User: An arginine sits on a helix of my target, a putative pterin-4-alpha-carbinolamine dehydratase from Gammaproteobacteria, facing a nanobody.

Target: MTELAQMKCEACQADAPKVTDAELAELIRMIPDWGVEVRDGIMQLERVYKFKNFKLAMEFTNKLADLAEEEFHHPGILTEWGKVTVTWWSHSIKGLHRNDFIMAAKTDQLLD

Starting nanobody: QVQLQESGGGLVQAGGSLRLSCTTSGFTSSIAIISWFRQAPGEEREFVGRILTSDGDTRYADSVKGRFTISRDNAKNTFYLQMNSLKTEDTAVYYCAALDVALAEQYWGQGTQVTVSS

The two are predicted to dock like this:
């Protein structure tokens, strides 16, 4: 089994296909702490990370920002006292691409 | 269009068991995930678990792992949430939801109340 967090994001053209039912089923098992949500017709991955205070939540947020810049793929981030909500989707296709699952797995590794 | 109806909620003593049902109509092959969520008053809706419609793979939130089980009936139009070893913190309105990947739509039931008394 290939670990998603070690994979590199691909270029995602505006005409790239969204993940299929079969791809979703395969990929979501590799990131078991993430759910799938639909907002404004856009399918998204979401996880809420909890922390003891705002300082720790901001530290996680900054690590995630650095990761997003390194991969040139950017999430939604909502940072509140004691929690950070992260959403991944591909803006160019307005939905889920394999890259989003790769980034979700890399996001989880920031907790190390 | 998929429609979902939860049933089986009620009052149960801590340590007891309850089985919720989610009856579906209009189910299509593009429904990839059936999920259970719950929401206590004044709190955000919380993920409980999900089942993949392709092969029946299940995943649960840590708070319910080992106590709750999701299954599907042989007719494949009803999904169950078996809740064992119930705790007072399991008190909530429980919702089932269906994710249609092709339409990028998530459909919700109306919810069923579960109350766990000490």
């Amino acid at each position: 089994m290939t670990e998603l967090a070690q994979m590199k994001c691909e270029a995602c053209q505006a005409d790239a296909p969204k993940v299929t039912d079969a791809e979703l089923a395969e990929l979501i098992r590799m990131i078991p702490d993430w759910g799938v949500e639909v907002r404004d017709g856009i399918m998204q991955l979401e996880r809420v990370y909890k922390f003891k205070n705002f300082k720790l939540a901001m530290e996680f947020t900054n690590k995630l920002a650095d990761l997003a810049e390194e991969e040139f793929h950017h999430p939604g981030i909502l940072t509140e006292w004691g929690k950070v909500t992260v959403t991944w989707w591909s803006h160019s296709i307005k939905g889920l691409h394999r890259n989003d699952f790769i980034m979700a797995a890399k996001t989880d590794q920031l907790l190390d | 269009q998929v429609q979902l109806q939860e049933s089986g909620g009620g009052l149960v003593q801590a340590g007891g068991s309850l089985r919720l049902s989610c009856t579906t109509s209009g189910f299509t092959s593009s429904i990839a995930i059936i999920s259970w969520f719950r929401q206590a008053p004044g709190e955000e809706r919380e993920f409980v678990g999900r089942i993949l419609t392709s092969d029946g793979d299940t995943r649960y939130a840590d708070s319910v792992k080992g106590r709750f089980t999701i299954s599907r009936d042989n007719a494949k139009n009803t999904f169950y949430l078996q809740m064992n070893s119930l705790k007072t913190e399991d008190t909530a309105v429980y919702y089932c939801a269906a994710l249609d990947v092709a339409l990028a739509e998530q459909y919700w039931g109306q919810g069923t109340q579960v109350t766990v008394s000490s």

How do they meet?

Advisor: That arginine, Arg29, meets the nanobody's Leu52, Asp55 and Asp57 in CDR2, numbering sequentially along each chain. CDR3 covers the target's Val36, Val38 and Met43. All structures and outcomes here are computed, and none has been measured experimentally.

User: Take that nanobody as the working design. How does changing its leucine 52 to phenylalanine and aspartate 57 to leucine affect binding?

Advisor: It erodes predicted binding. Leu52 rests against the target's Ala25, Ile28 and Arg29, and Asp57 against Arg29. The mutant cannot be placed reliably, so contacts cannot apportion the blame.

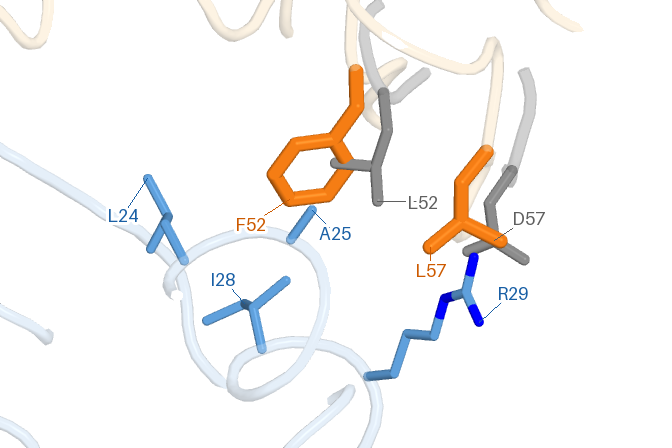
Leucine 52 to phenylalanine and aspartate 57 to leucine, old side chains gray and new orange, with target Ala25, Ile28 and Arg29 blue. These views use one predicted model apiece and draw its polar contacts as dashes; the description keeps to bonds found in a majority of the models.

User: Is isoleucine 33 to tyrosine with arginine 50 to valine an improvement or a regression?

Advisor: A large predicted regression. Ile33 only grazes the target's Leu24 and Val36, and Arg50 its Ile28 and Arg29. These light contacts do not explain the loss, and the mutant's position is uncertain.

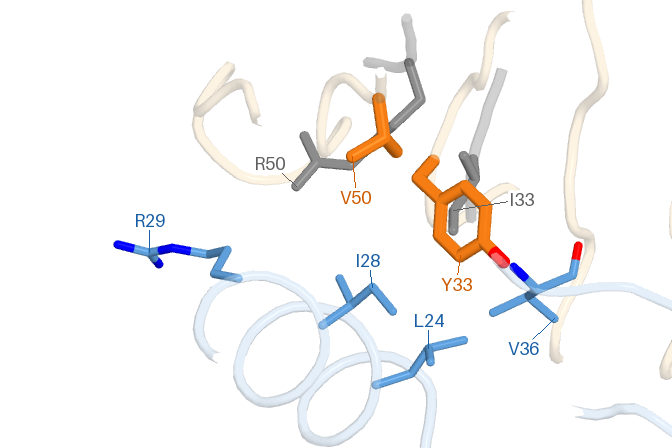
Isoleucine 33 to tyrosine and arginine 50 to valine, near target Leu24, Ile28, Arg29 and Val36.

User: Would arginine 59 to lysine make binding worse or better?

Advisor: Neither, as modelled, so arginine stays. Lysine still touches the target's Pro32 but trades a hydrogen bond to its backbone for a salt bridge with neighbouring Asp33, apparently an even exchange.

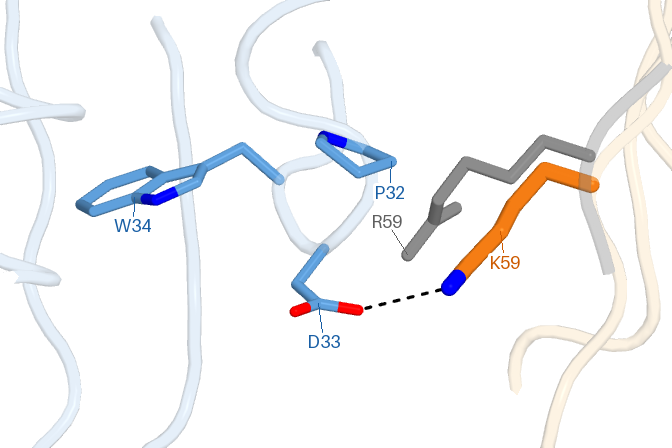
Arginine 59 to lysine, beside target Pro32, Asp33 and Trp34.

User: Is leucine 52 to phenylalanine alone likely to gain or lose affinity?

Advisor: It is predicted to lose affinity. No dependable structure emerges, but the rigid ring may be too bulky where leucine fits against the target's Ala25, Ile28 and Arg29.

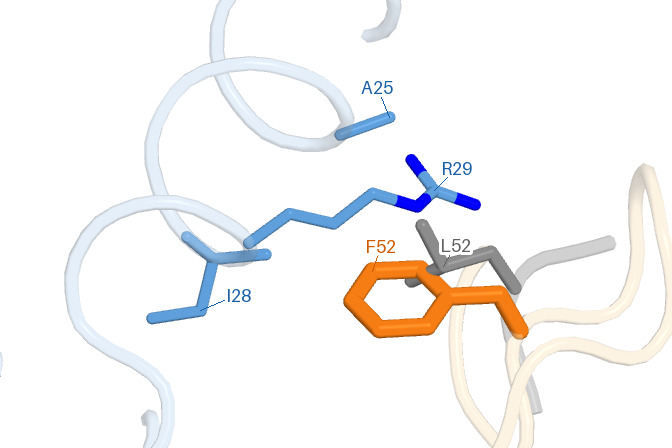
Leucine 52 to phenylalanine, with target Ala25, Ile28 and Arg29.

User: What do serine 54 to aspartate and aspartate 100 to glutamine do?

Advisor: They weaken computed binding. Position 54 goes from brushing target Ala25 to a salt bridge with Arg29. Position 100, previously without steady contact, grazes target Met43, and the binder's Val101 reaches target Leu24. These gains leave the decline unexplained.

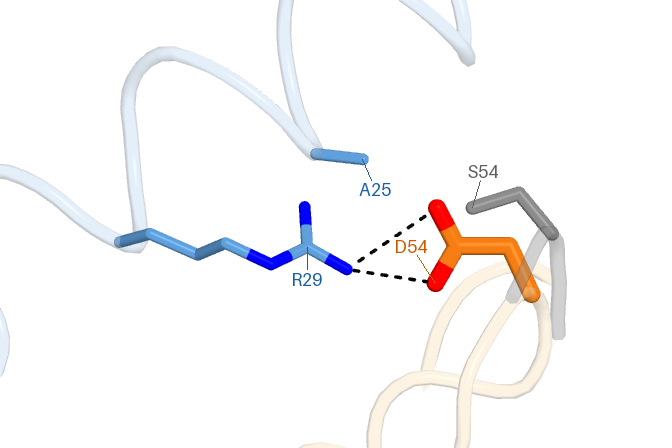
Serine 54 to aspartate, near target Ala25 and Arg29.

User: Is alanine 32 to arginine with serine 54 to aspartate a step forward or back?

Advisor: A predicted step back. Ala32 skims target Leu24, whereas Arg32 forms a salt bridge with target Asp21. Asp54 again pairs with Arg29, and Val101 meets Leu24. Perhaps these salt bridges do not repay the cost of stripping water from the charges.

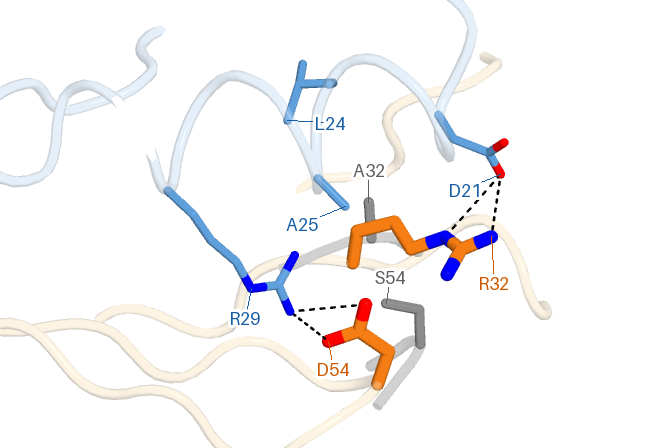
Alanine 32 to arginine and serine 54 to aspartate, with target Asp21, Leu24 and Arg29.

User: Would aspartate 57 to phenylalanine bind worse or better?

Advisor: Far better in the prediction, and it becomes the working design. Both side chains lie against target Arg29, but a ring plausibly offers broader packing and a cation–pi interaction. The binder's Arg50 also gains hydrogen bonds to the backbone of target Pro32 and Trp34, and its Arg59 a salt bridge with target Asp33.

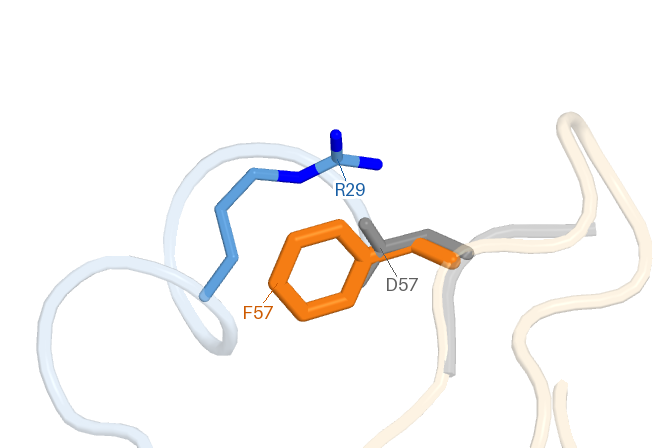
Aspartate 57 to phenylalanine, beside target Arg29.

User: Should arginine 50 to serine with phenylalanine 57 to methionine raise or lower affinity?

Advisor: Expected affinity falls sharply. Met57 still meets target Arg29, but Ser50 loses the backbone bonds. The binder's Arg59 swaps target Asp33 for the Trp34 backbone, while its Arg45 pairs with target Glu37 but nears the like-charged Arg39. Either change could be responsible.

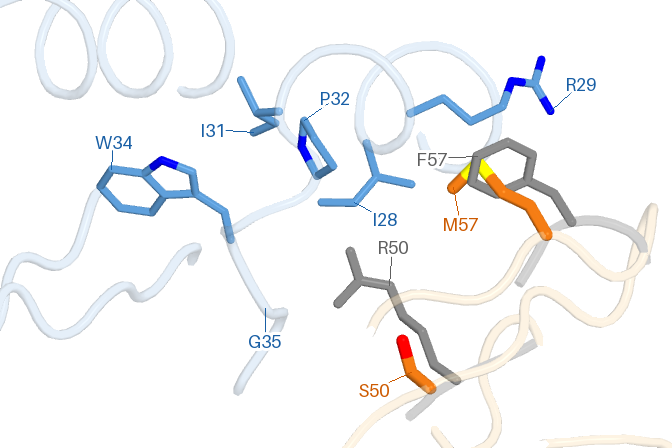
Arginine 50 to serine and phenylalanine 57 to methionine, with target Arg29, Pro32 and Trp34.

User: How does phenylalanine 57 to arginine alter binding?

Advisor: It severely erodes predicted binding. A positive charge replaces the ring against target Arg29, so repulsion is plausible, though there is no trustworthy structure to check.

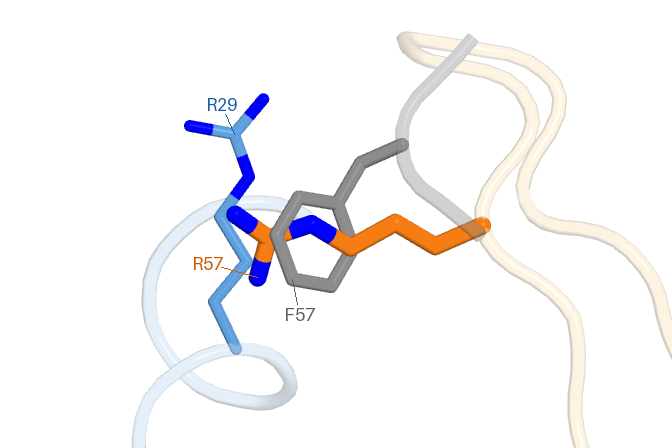
Phenylalanine 57 to arginine, beside target Arg29.

User: Is leucine 52 to alanine with phenylalanine 57 to isoleucine an improvement or a regression?

Advisor: A modelled regression. Ala52 keeps target Ala25 but loses Ile28, and Ile57 still touches Arg29. The binder's Ala32 and Ile33 gain target Asp21 and Leu24, while its Ala104 leaves Met43. The shorter side chain, the missing ring or both may matter.

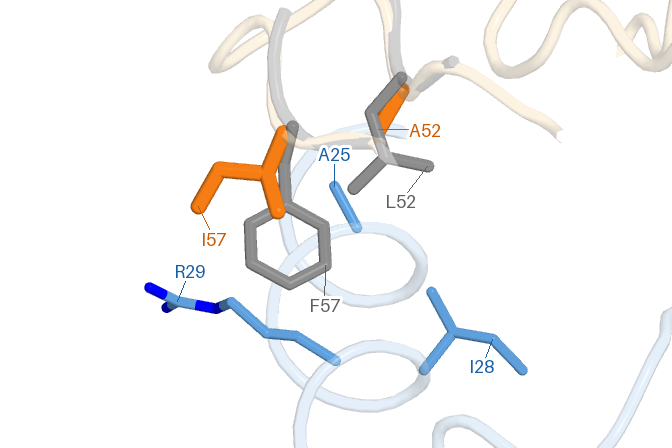
Leucine 52 to alanine and phenylalanine 57 to isoleucine, with target Ala25, Ile28 and Arg29.

User: Would arginine 50 to methionine make a worse binder or a better one?

Advisor: Worse, by prediction. Methionine cannot donate arginine's hydrogen bonds to target Pro32 and Trp34. The binder's Arg59 picks up the backbone of target Ile28, Ile31 and Trp34 but gives up Asp33, and Ala104 leaves Met43. That rearrangement apparently falls short of replacing Arg50.

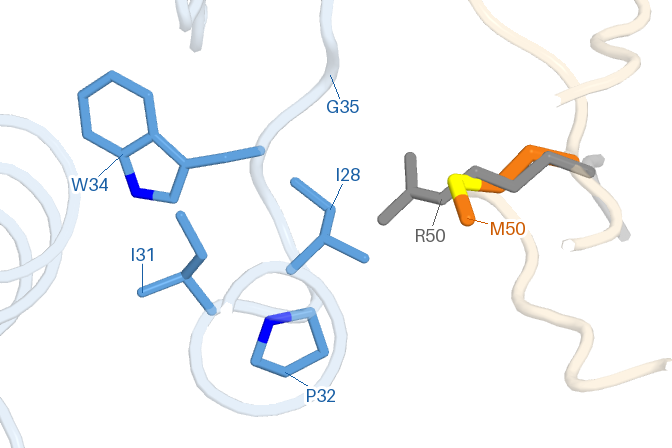
Arginine 50 to methionine, near target Ile28, Ile31, Pro32 and Trp34.

User: Are serine 30 to lysine and serine 54 to isoleucine likely to gain or lose affinity?

Advisor: A gain is expected, and both enter the working design. Position 30 only skims target Asp21 either way. Ser54 brushes target Ala25, whereas Ile54 settles against Ala22. That nonpolar contact may help, though neither change is tested alone.

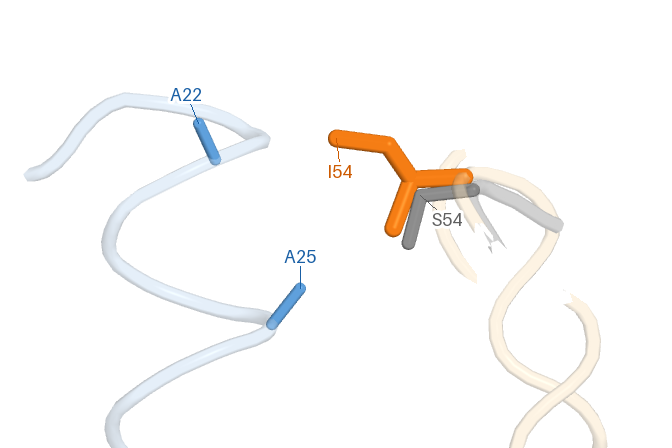
Serine 54 to isoleucine, with target Ala22 and Ala25.

User: What happens with alanine 104 to leucine and glutamate 105 to phenylalanine?

Advisor: Predicted binding drops steeply. Position 104 still lies against target Met43 and 105 still grazes target Val38, but the binder's Gln106 loses Val38. The added bulk may displace this part of CDR3.

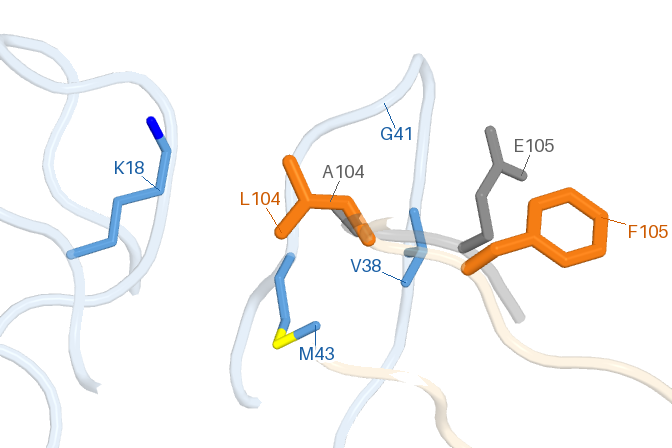
Alanine 104 to leucine and glutamate 105 to phenylalanine, near target Val38 and Met43.

User: Is leucine 99 to phenylalanine with alanine 104 to methionine an advance or a setback?

Advisor: A large computed setback. Leu99 and Ala104 sit against the target's Val36 and Met43. Larger replacements may crowd that patch, but the mutant has no reliable placement to confirm this.

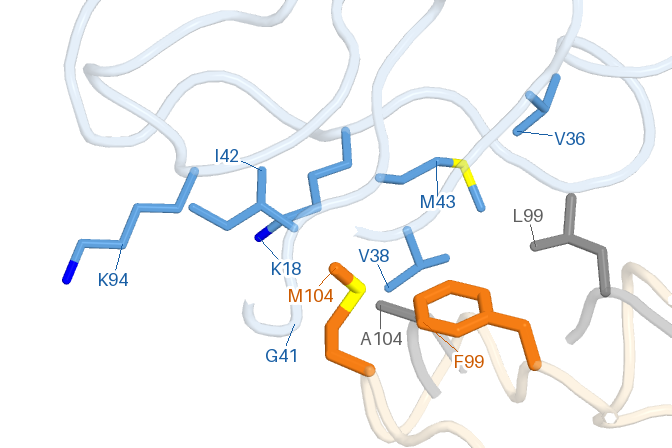
Leucine 99 to phenylalanine and alanine 104 to methionine, with target Val36 and Met43.

User: Would phenylalanine 57 to tyrosine with aspartate 100 to valine be worse or better?

Advisor: Better, as predicted, and both join the working design. Tyrosine keeps a ring against target Arg29, and position 100 has no lasting target contact before or after. The contacts do not reveal which change helps.

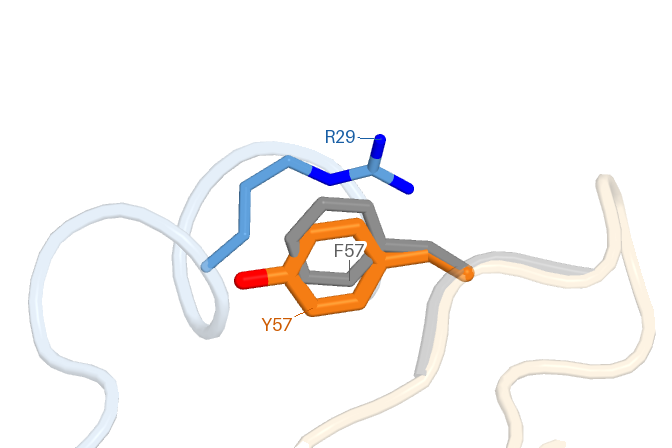
Phenylalanine 57 to tyrosine, beside target Arg29.

User: Is tyrosine 57 to serine likely to gain or lose affinity?

Advisor: It is predicted to lose a great deal. Serine hardly reaches target Arg29, while the binder's Ile33 loses target Leu24 and its Arg50 the bond to Trp34. The ring seems to steady contacts beyond its own.

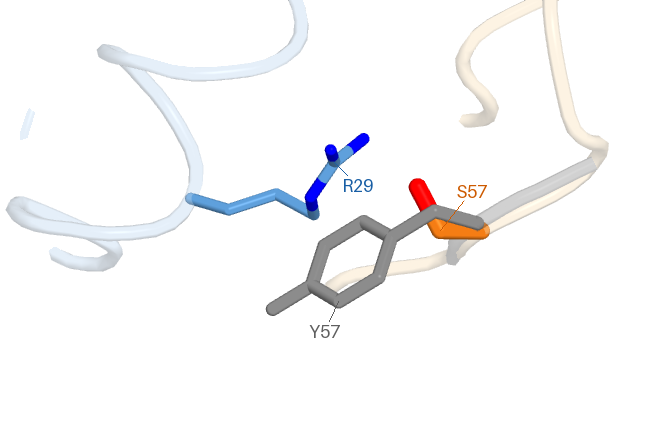
Tyrosine 57 to serine, beside target Arg29.

User: How do tyrosine 57 to aspartate and glutamate 105 to lysine affect binding?

Advisor: They erode modelled binding. Asp57 still lies against target Arg29 and Lys105 still skims target Val38, but the binder's Arg50 again loses Trp34. This fits a role for the ring, although lysine may contribute.

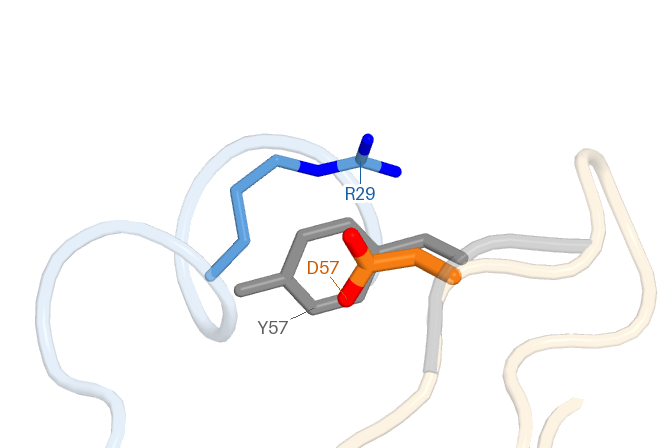
Tyrosine 57 to aspartate, beside target Arg29.

User: Which design ranks highest overall?

Advisor: The one combining serine 30 to lysine, serine 54 to isoleucine, aspartate 57 to tyrosine and aspartate 100 to valine. It is predicted to bind far better than the start, with a confidently modelled interface.

Sequence: QVQLQESGGGLVQAGGSLRLSCTTSGFTSKIAIISWFRQAPGEEREFVGRILTIDGYTRYADSVKGRFTISRDNAKNTFYLQMNSLKTEDTAVYYCAALVVALAEQYWGQGTQVTVSS

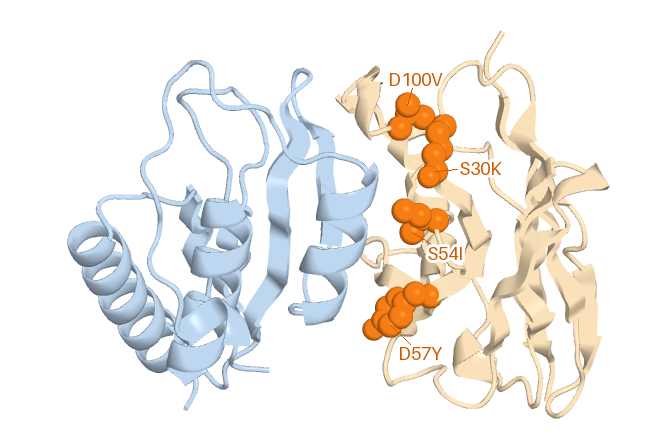
The whole final complex, target pale blue and binder pale orange, with side chains that differ from the start as orange spheres.

User: What does this target want from a binder?

Advisor: The predictions favor an aromatic ring at binder position 57 against target Arg29, with Asp55 supplying a salt bridge alongside. They favor arginine at 50 to bond with the target's Pro32 and Trp34 backbone, and a positive side chain at 59 near its Asp33.

Nonpolar binder residues line the helix: Leu52 on Ala25 and Ile28, Ile33 on Leu24, and Ile54 on Ala22. In CDR3, Leu99, Val101, Ala104 and Gln106 cover the target's Val36, Met43 and Val38, while framework Glu44 pairs with target Lys83.

The predictions argue against arginine or serine at 57, phenylalanine at 52 and replacing Arg50. From paired changes only, they also discourage extra bulk around 99 and 104, and aspartate at 54 despite its added salt bridge.